Designing a minibinder for aspartate/glutamate leucyltransferase

The target is a bacterial aspartate/glutamate leucyltransferase: MNDTRPLRFFRTPRQDCPYLEEEVAVQRLVDPHRELDPPTYTDLLAAGYRRSGCLVYRPDCPECSACRAARIPVAEFRPTRGQRRTSRRNADLRVRLRPPRITAENFELYRRYLAARHRGGGMDDPTPEQFLEFFTCHWCPTLFLELTDGTGRLLAVAVTDVLEDGLSAVYTFFDPDLPRRGLGVQAILTQIQLARARGLEWLYLGYWIPDSPKMAYKVDFRPVELFEEGAWHRWEERPRPGDG

The starting binder, 72 residues long, is: SMLKMVLRQLLGYMQRLHKIVKDERVKRQLKDLIKETEETLAGNSGYSQMMEVLKKIIRLLVANGLKKLVGQ

Here is the predicted structure of the unmutated complex.
Amino acid sequence: MNDTRPLRFFRTPRQDCPYLEEEVAVQRLVDPHRELDPPTYTDLLAAGYRRSGCLVYRPDCPECSACRAARIPVAEFRPTRGQRRTSRRNADLRVRLRPPRITAENFELYRRYLAARHRGGGMDDPTPEQFLEFFTCHWCPTLFLELTDGTGRLLAVAVTDVLEDGLSAVYTFFDPDLPRRGLGVQAILTQIQLARARGLEWLYLGYWIPDSPKMAYKVDFRPVELFEEGAWHRWEERPRPGDG
Amino acid sequence: SMLKMVLRQLLGYMQRLHKIVKDERVKRQLKDLIKETEETLAGNSGYSQMMEVLKKIIRLLVANGLKKLVGQ
């Protein structure tokens, strides 16, 4: 049942970094032949790894440390004024916890989300098989955290892994036609609430990249810890321009 | 996706190895796997299929001492 052999890790060939010009990117991969279990996966997330499907990886760039995993100590979390406003705007939403199964409704929401996010370039239509394979892995406990409105309409799905010490925000997709709701922020707030309700310690977020607009929002949830040089450090905002 | 990016990098690596490897058995294995990887990346392949190809590539590289990947 339990494989006690040491994990093997592999580094990818060098490539140009997709995020930062003139930087070299290398990923460190967990051996994809190895079937993990929840305790091992928890340890890997605590060591700065994340997953994409069954592939577990982290940055291992030779001269760059800009990509930092983020996690929130949920018992200490305090929402900002803007986050409280988002929560009030979404007070009508109900939370449902579902197993990671495909339905016509959640698949169509995903397709609409992708089309809006990849406008002008995203012509790939995912198949139902691709949908589930992207979000889940057989050795990992995963939930779909669904947000529905008062009529029962599905507005957002937050793909959420359940770990021994926390939750991990794997991927969130939401109705692209409702930007004023702030469904991306609401999903994270709801995951924090779920982690607190379960007595868990952390919500793991993906990587934070300070000069990337898509990734900058993760330090807006405070307090937050960033993984640097083999350890987690409480991030503290310094008195300098924060945008851009 | 991360998996596609990794597969594209390994494809390039295998193509470079294929040009310099002298063992005919390994050269044929690389040729076959290069073709499979190209088809997987070009098609509308599912994540599971891409993961199976990744596993094959790692197995081939490790088994033949051709790894650029470093184990721990």
């Amino acid at each position: 049942m339990n494989d006690t052999r040491p994990l093997r890790f592999f580094r990818t060939p060098r490539q140009d970094c997709p995020y930062l010009e003139e930087e070299v990117a290398v990923q460190r991969l967990v051996d994809p032949h190895r079937e993990l279990d929840p305790p091992t996966y928890t340890d890997l997330l605590a060591a700065g790894y994340r997953r994409s499907g069954c592939l577990v990886y982290r940055p291992d760039c030779p001269e760059c440390s800009a990509c930092r995993a983020a996690r929130i100590p949920v018992a200490e979390f305090r929402p900002t004024r803007g986050q409280r406003r988002t929560s009030r705007r979404n007070a009508d939403l109900r939370v449902r916890l579902r197993p990671p199964r495909i339905t016509a409704e959640n698949f169509e929401l995903y397709r609409r989300y992708l089309a809006a996010r990849h406008r002008g370039g995203g012509m790939d239509d995912p198949t139902p098989e691709q949908f589930l394979e992207f979000f889940t892995c057989h050795w990992c406990p995963t939930l779909f955290l669904e947000l529905t409105d008062g009529t029962g309409r599905l507005l957002a799905v937050a793909v959420t892994d359940v770990l021994e010490d926390g939750l991990s925000a794997v991927y969130t997709f939401f109705d692209p036609d409702l930007p004023r709701r702030g469904l991306g922020v609401q999903a994270i707030l709801t995951q924090i609430q779920l982690a607190r309700a379960r007595g868990l310690e952390w919500l793991y977020l993906g990587y934070w990249i300070p000069d990337s607009p898509k990734m900058a929002y993760k330090v807006d949830f405070r307090p937050v810890e960033l993984f640097e040089e083999g350890a987690w450090h409480r991030w503290e905002e310094r008195p300098r321009p924060g945008d851009g | 996706s991360m998996l596609k990016m990794v597969l594209r990098q390994l494809l390039g690596y295998m193509q470079r190895l294929h040009k310099i490897v002298k063992d005919e058995r390994v050269k044929r294995q690389l040729k076959d796997l290069i073709k499979e990887t190209e088809e997987t990346l070009a098609g509308n392949s599912g994540y599971s299929q891409m993961m199976e190809v990744l596993k094959k590539i790692i197995r081939l590289l490790v088994a033949n001492g051709l790894k650029k990947l470093v184990g721990q």

Every structure and every verdict on binding here comes from a computed prediction, not a measurement.

Would you keep the binder mutant Y13I or drop it? Drop it; predicted binding suffers, and the starting design remains the current lead. In helix 1, both tyrosine and isoleucine touch the target's P13. Far along the chain, binder L69 loses contact with target F10, but the local contacts do not explain the decline.

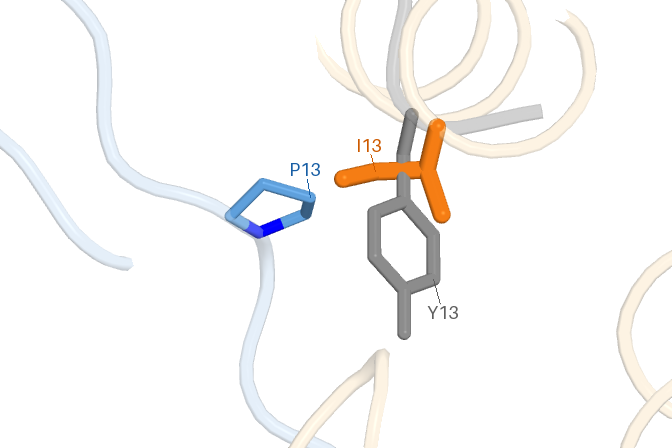
Y13I beside target P13, with the old side chain in gray, the new one in orange and the target in blue. Only one of the repeated predictions is pictured each time, with dashes for its possible hydrogen bonds; the text counts only contacts that most of the models share.

Does L54F+L69F raise binding? No, it is predicted to lower it, so the current lead stays. In helix 3, F54 keeps the contact with target P32 and also reaches L29 and L55. In the binder's tail, F69 stays against target F10 and adds contact and a backbone hydrogen bond with R11. More contacts do not guarantee a better design, and this pair cannot show which substitution is responsible.

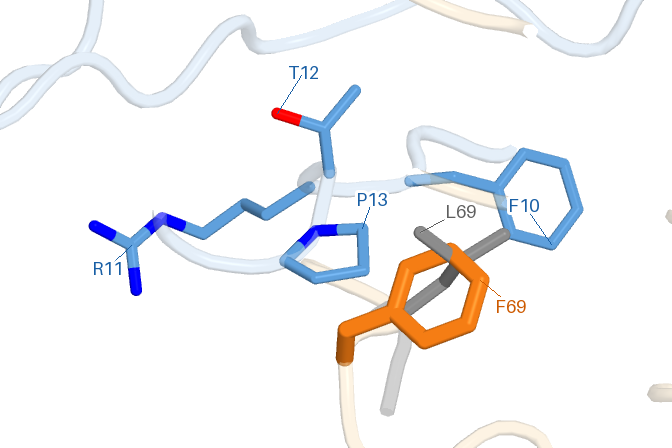
L69F with target F10, R11, T12 and P13.

Which binds more strongly, L10F+Y47H or the current lead? The mutant is predicted to be stronger and takes over. The binder's new F10 spans target T12 and P13, where leucine meets only P13. In helix 3, H47 keeps a backbone hydrogen bond to target E133 but gives up tyrosine's hydrogen bonds to S52 and contacts with G53 and F134. A broader nonpolar face at 10 or a smaller polar ring at 47 could account for the gain.

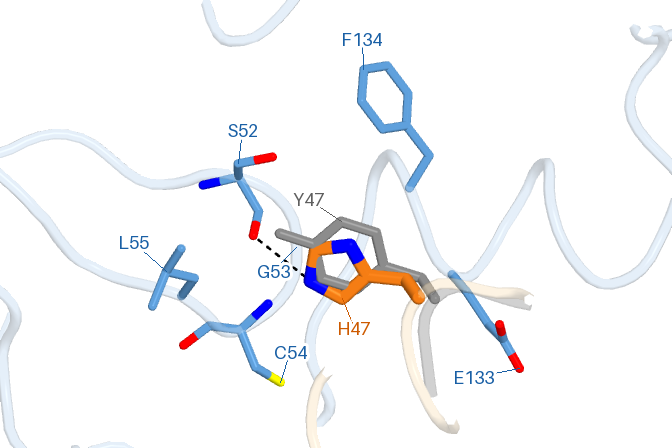
Y47H among target S52, G53, C54, L55, E133 and F134.

Would you expect L3I+R59S to improve, impair or maintain binding? It likely improves it, by the prediction, and both substitutions are carried forward. Isoleucine, like leucine, rests against target L55. In helix 3, S59 keeps a hydrogen bond to target H33 without arginine's packing against that residue. A short polar side chain may be all this spot needs, though neither substitution is tested alone.

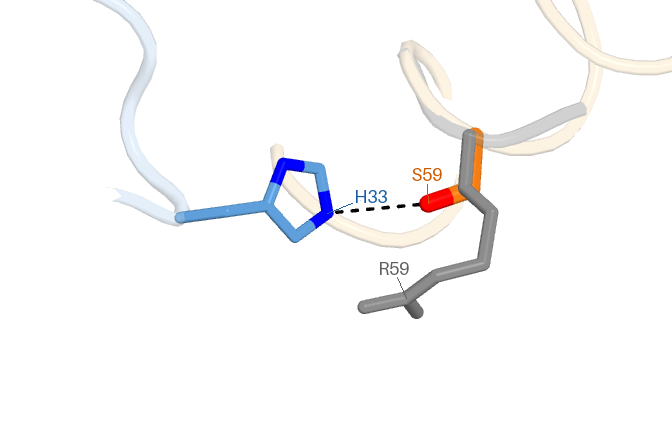
R59S next to target H33.

Is I3V+Q72H an improvement or a regression? Neither; its predicted binding is on par, and the current lead stands. The shorter V3 only grazes target L55. At the binder's end, H72 settles against target F9, whereas glutamine just brushes R11, and binder V70 gains contact with target R11. A loss and a gain may cancel, or neither may matter much.

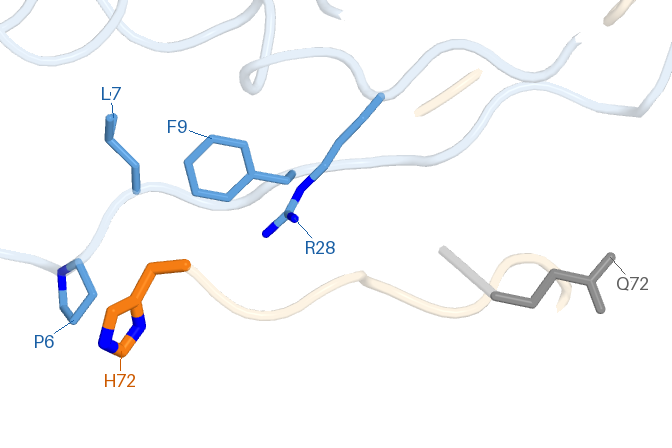
Q72H near target P6, L7, F9 and R28, with the old binder laid onto the new pose.

Does I58F+V70E weaken or strengthen binding? It weakens it in the model, and the mutant is set aside. F58 retains isoleucine's contacts with target F10, P32 and H33 and adds D31. E70 leaves target F10 for F9 and R11, making a backbone hydrogen bond with F9 and a salt bridge with R28. Meanwhile, binder S45 loses its hydrogen bond to target Q130. The ring's bulk or the cost of stripping water from glutamate might outweigh the additions.

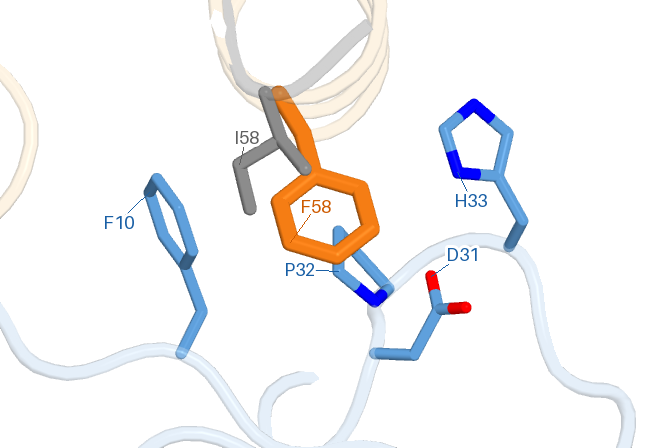
I58F with target F10, D31, P32 and H33.

Should V6Y+H47F be kept or dropped? Dropped; predicted binding suffers badly. V6 sits against target T12 and L29, and the much larger tyrosine also reaches Q27 and L55. Binder M2 loses target Q27 and binder Q9 loses its hydrogen bond to target T12, suggesting crowding along helix 1. As modelled in the current lead, H47 hydrogen-bonds to the target backbone at S52 and C54, which a phenylalanine ring cannot do despite touching more residues. Either substitution could be costly.

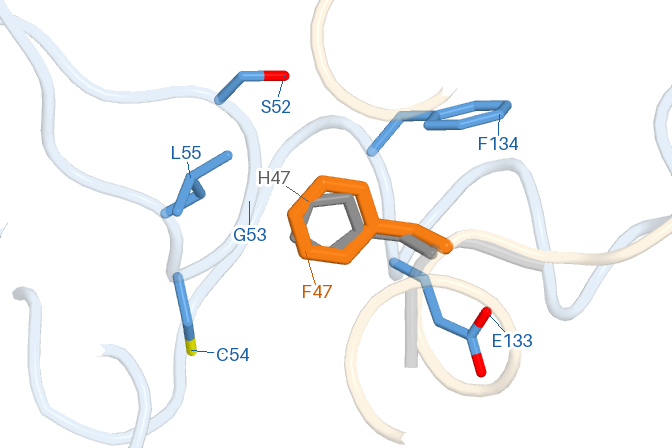
H47F among target S52, G53, C54, L55, E133 and F134.

Will M2Y+M5Q raise binding? No; computed binding falls, and neither substitution is kept. Y2 adds target S52 to methionine's contacts with Q27, L55 and Y57, while position 5 shifts from target P18 to Q15. Nearby, binder V6 loses target L29 and binder Q9 no longer lies against target T12. Flexible, nonpolar methionine may seat helix 1 better at one or both positions.

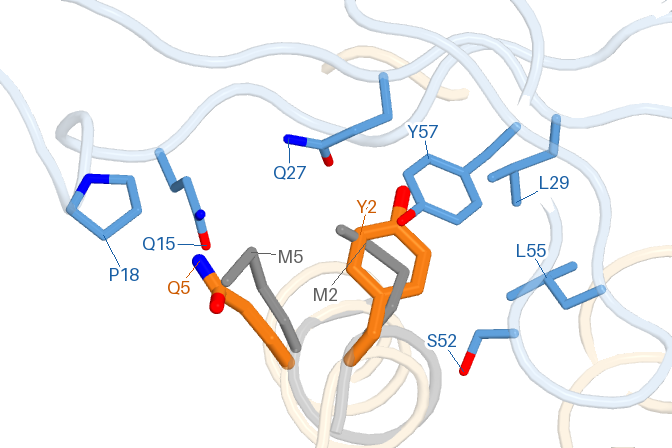
M2Y+M5Q with target Q15, P18, Q27, S52, L55 and Y57.

How does L69P rank against the current lead? The mutant appears stronger in the prediction and replaces it. L69 has no stable target contact in this background, whereas proline nestles against target R8 and F10. Its neighbours engage too: binder K67 meets target F10 and hydrogen-bonds to the backbone of R11, and binder V70 pairs its backbone with target F9. Proline restricts backbone motion and probably steadies the tail, outweighing a lost salt bridge between binder K4 and target D124.

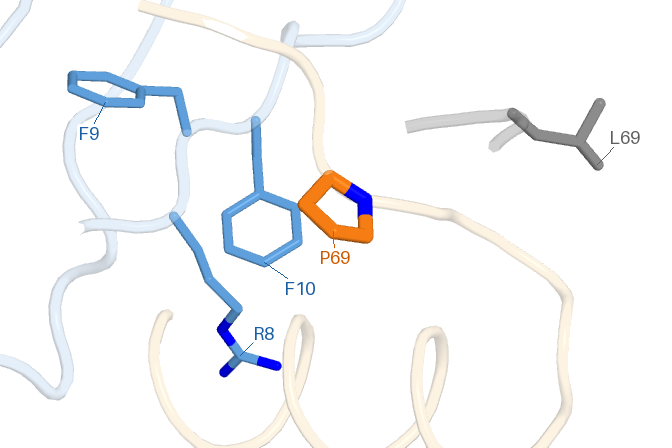
L69P beside target R8, F9 and F10, with the old binder laid onto the new pose.

Is the binder substitution F10Y likely to improve, impair or maintain binding? It is expected to maintain it, so phenylalanine stays. Both rings cover target T12 and P13, and tyrosine adds a hydrogen bond to the backbone of target R11. That bond may merely replace one with water.

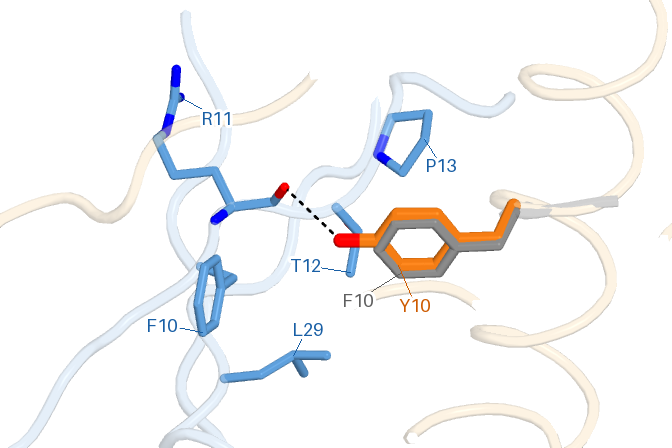
Binder F10Y with target F10, R11, T12, P13 and L29.

Is R16H+L54F a step forward or back? Neither; modelled binding matches the current lead, which is retained. R16 only skims target P13, and histidine finds no lasting partner. F54 again extends from target P32 to L29 and L55, but binder M51 loses P32. Since L54F is tolerated here, L69F may explain the earlier decline, although the background and the accompanying substitution both differ.

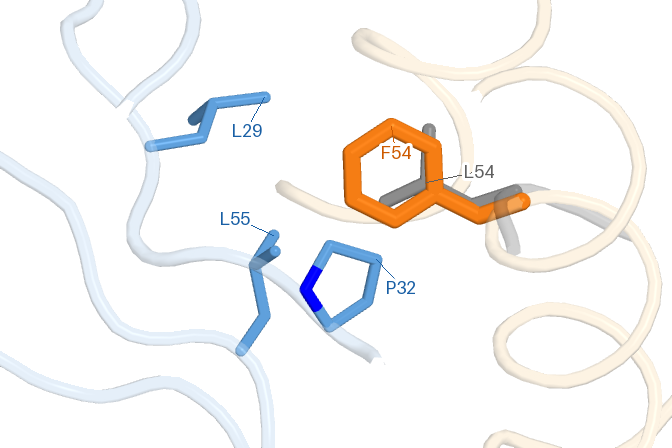
L54F with target L29, P32 and L55.

Does Q72N strengthen or weaken binding? Neither; the prediction holds steady, and glutamine stays. Asparagine still touches target F9 but lacks Q72's backbone hydrogen bond to target Y49. Chain ends are often mobile, so that bond may be worth little.

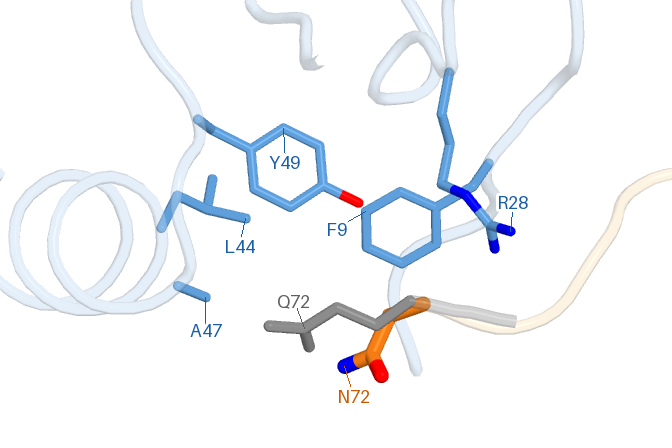
Q72N near target F9, R28, L44, A47 and Y49.

Would you keep or drop Y13R+K67E? Either would do; predicted binding does not shift, and the current lead carries on. R13 touches target P13 as tyrosine does. E67 stays against target F10 but loses lysine's hydrogen bond to the backbone of R11, while the salt bridge from binder K4 to target D124 returns. A positive charge at 67 seems dispensable, unless the two substitutions offset each other.

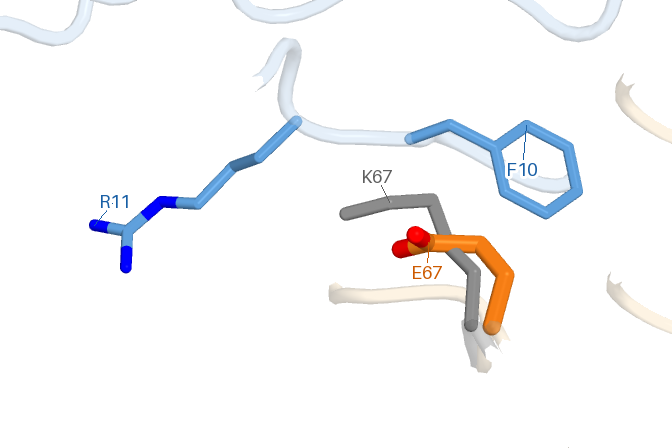
K67E beside target F10 and R11.

Does Y13A increase binding? It doesn't; computed binding is flat, and tyrosine remains. Even alanine's methyl group reaches target P13, so the ring appears unnecessary. The earlier Y13I result may therefore reflect isoleucine's branched shape or the different background more than the missing ring.

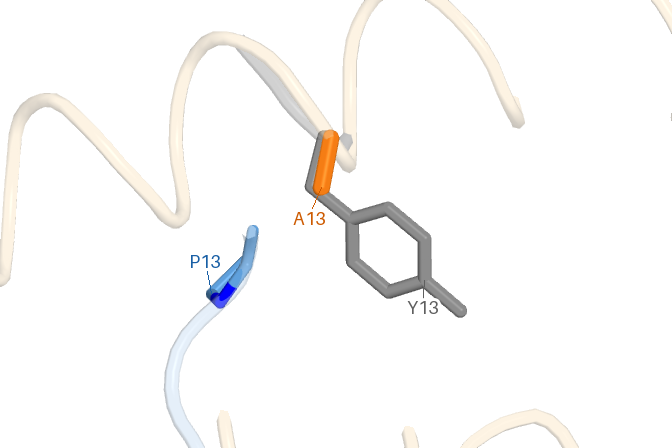
Y13A next to target P13.

Between S48N and the current lead, which binds more strongly? Neither; they are predicted to be equivalent, so serine is retained. Both residues hydrogen-bond to target E133 through their backbone. Asparagine adds packing and another hydrogen bond there, but binder N44 loses its bond to the backbone of target D125, perhaps an even trade.

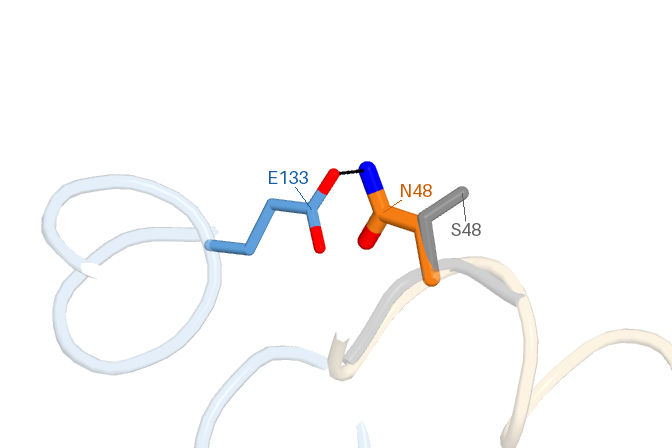
S48N beside target E133.

Would K67T+V70F improve, impair or maintain binding? The prediction suggests it maintains it, and the current lead is unchanged. T67 keeps the contact with target F10 but not lysine's hydrogen bond to R11. F70 preserves valine's backbone pairing with target F9 and its contacts with F9, R11 and R28, and adds F10, while binder G71 loses its hydrogen bond to target R28. Extra bulk at 70 brings no evident benefit in this pair.

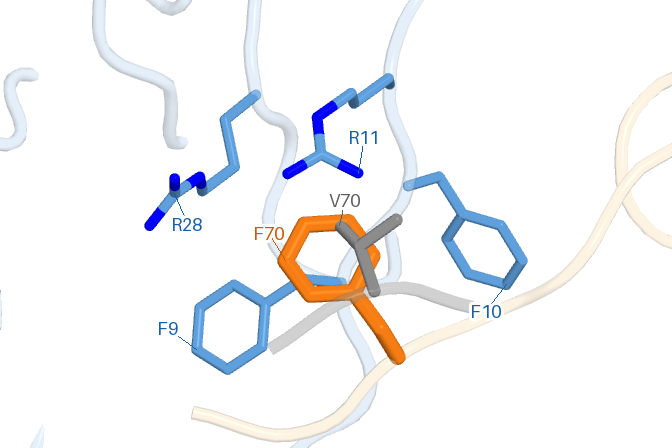
V70F with target F9, F10, R11 and R28.

The best design overall carries L3I+L10F+Y47H+R59S+L69P, has a confidently modelled interface and is predicted to bind far better than the start: SMIKMVLRQFLGYMQRLHKIVKDERVKRQLKDLIKETEETLAGNSGHSQMMEVLKKIISLLVANGLKKPVGQ

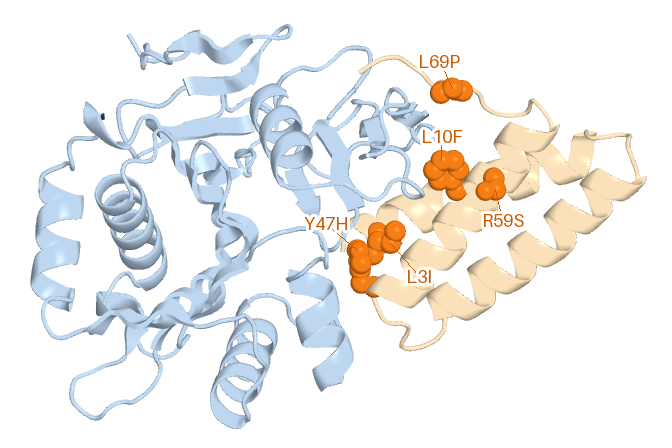
The final complex, with the target in pale blue, the binder in pale orange and the side chains that differ from the start as orange spheres.

The predictions favor a binder that engages this target through two helices and a tail. On helix 1, they favor nonpolar side chains of moderate size: M2 and I3 against target L55, and V6 against target T12 and L29. An aromatic ring at binder position 10 covers target T12 and P13.

On helix 3, binder M51, L54, K55 and I58 gather around target P32, and binder V62 meets target F10. The favored designs pair this packing with compact hydrogen-bonding residues: histidine at 47 for the target backbone at S52 and C54, and serine at 59 for target H33. In the tail, proline at 69 is the one substitution predicted to help on its own, apparently by holding the chain along target R8 to R11.

Binder positions 48, 67 and 72 tolerate the alternatives tried, and 13 accepts alanine or arginine, though isoleucine fares worse in the starting design. The predictions argue most strongly against V6Y+H47F, and also against the pairs that put aromatic rings at 2, 58 or 69. They give no reason to enlarge a side chain simply to collect more contacts.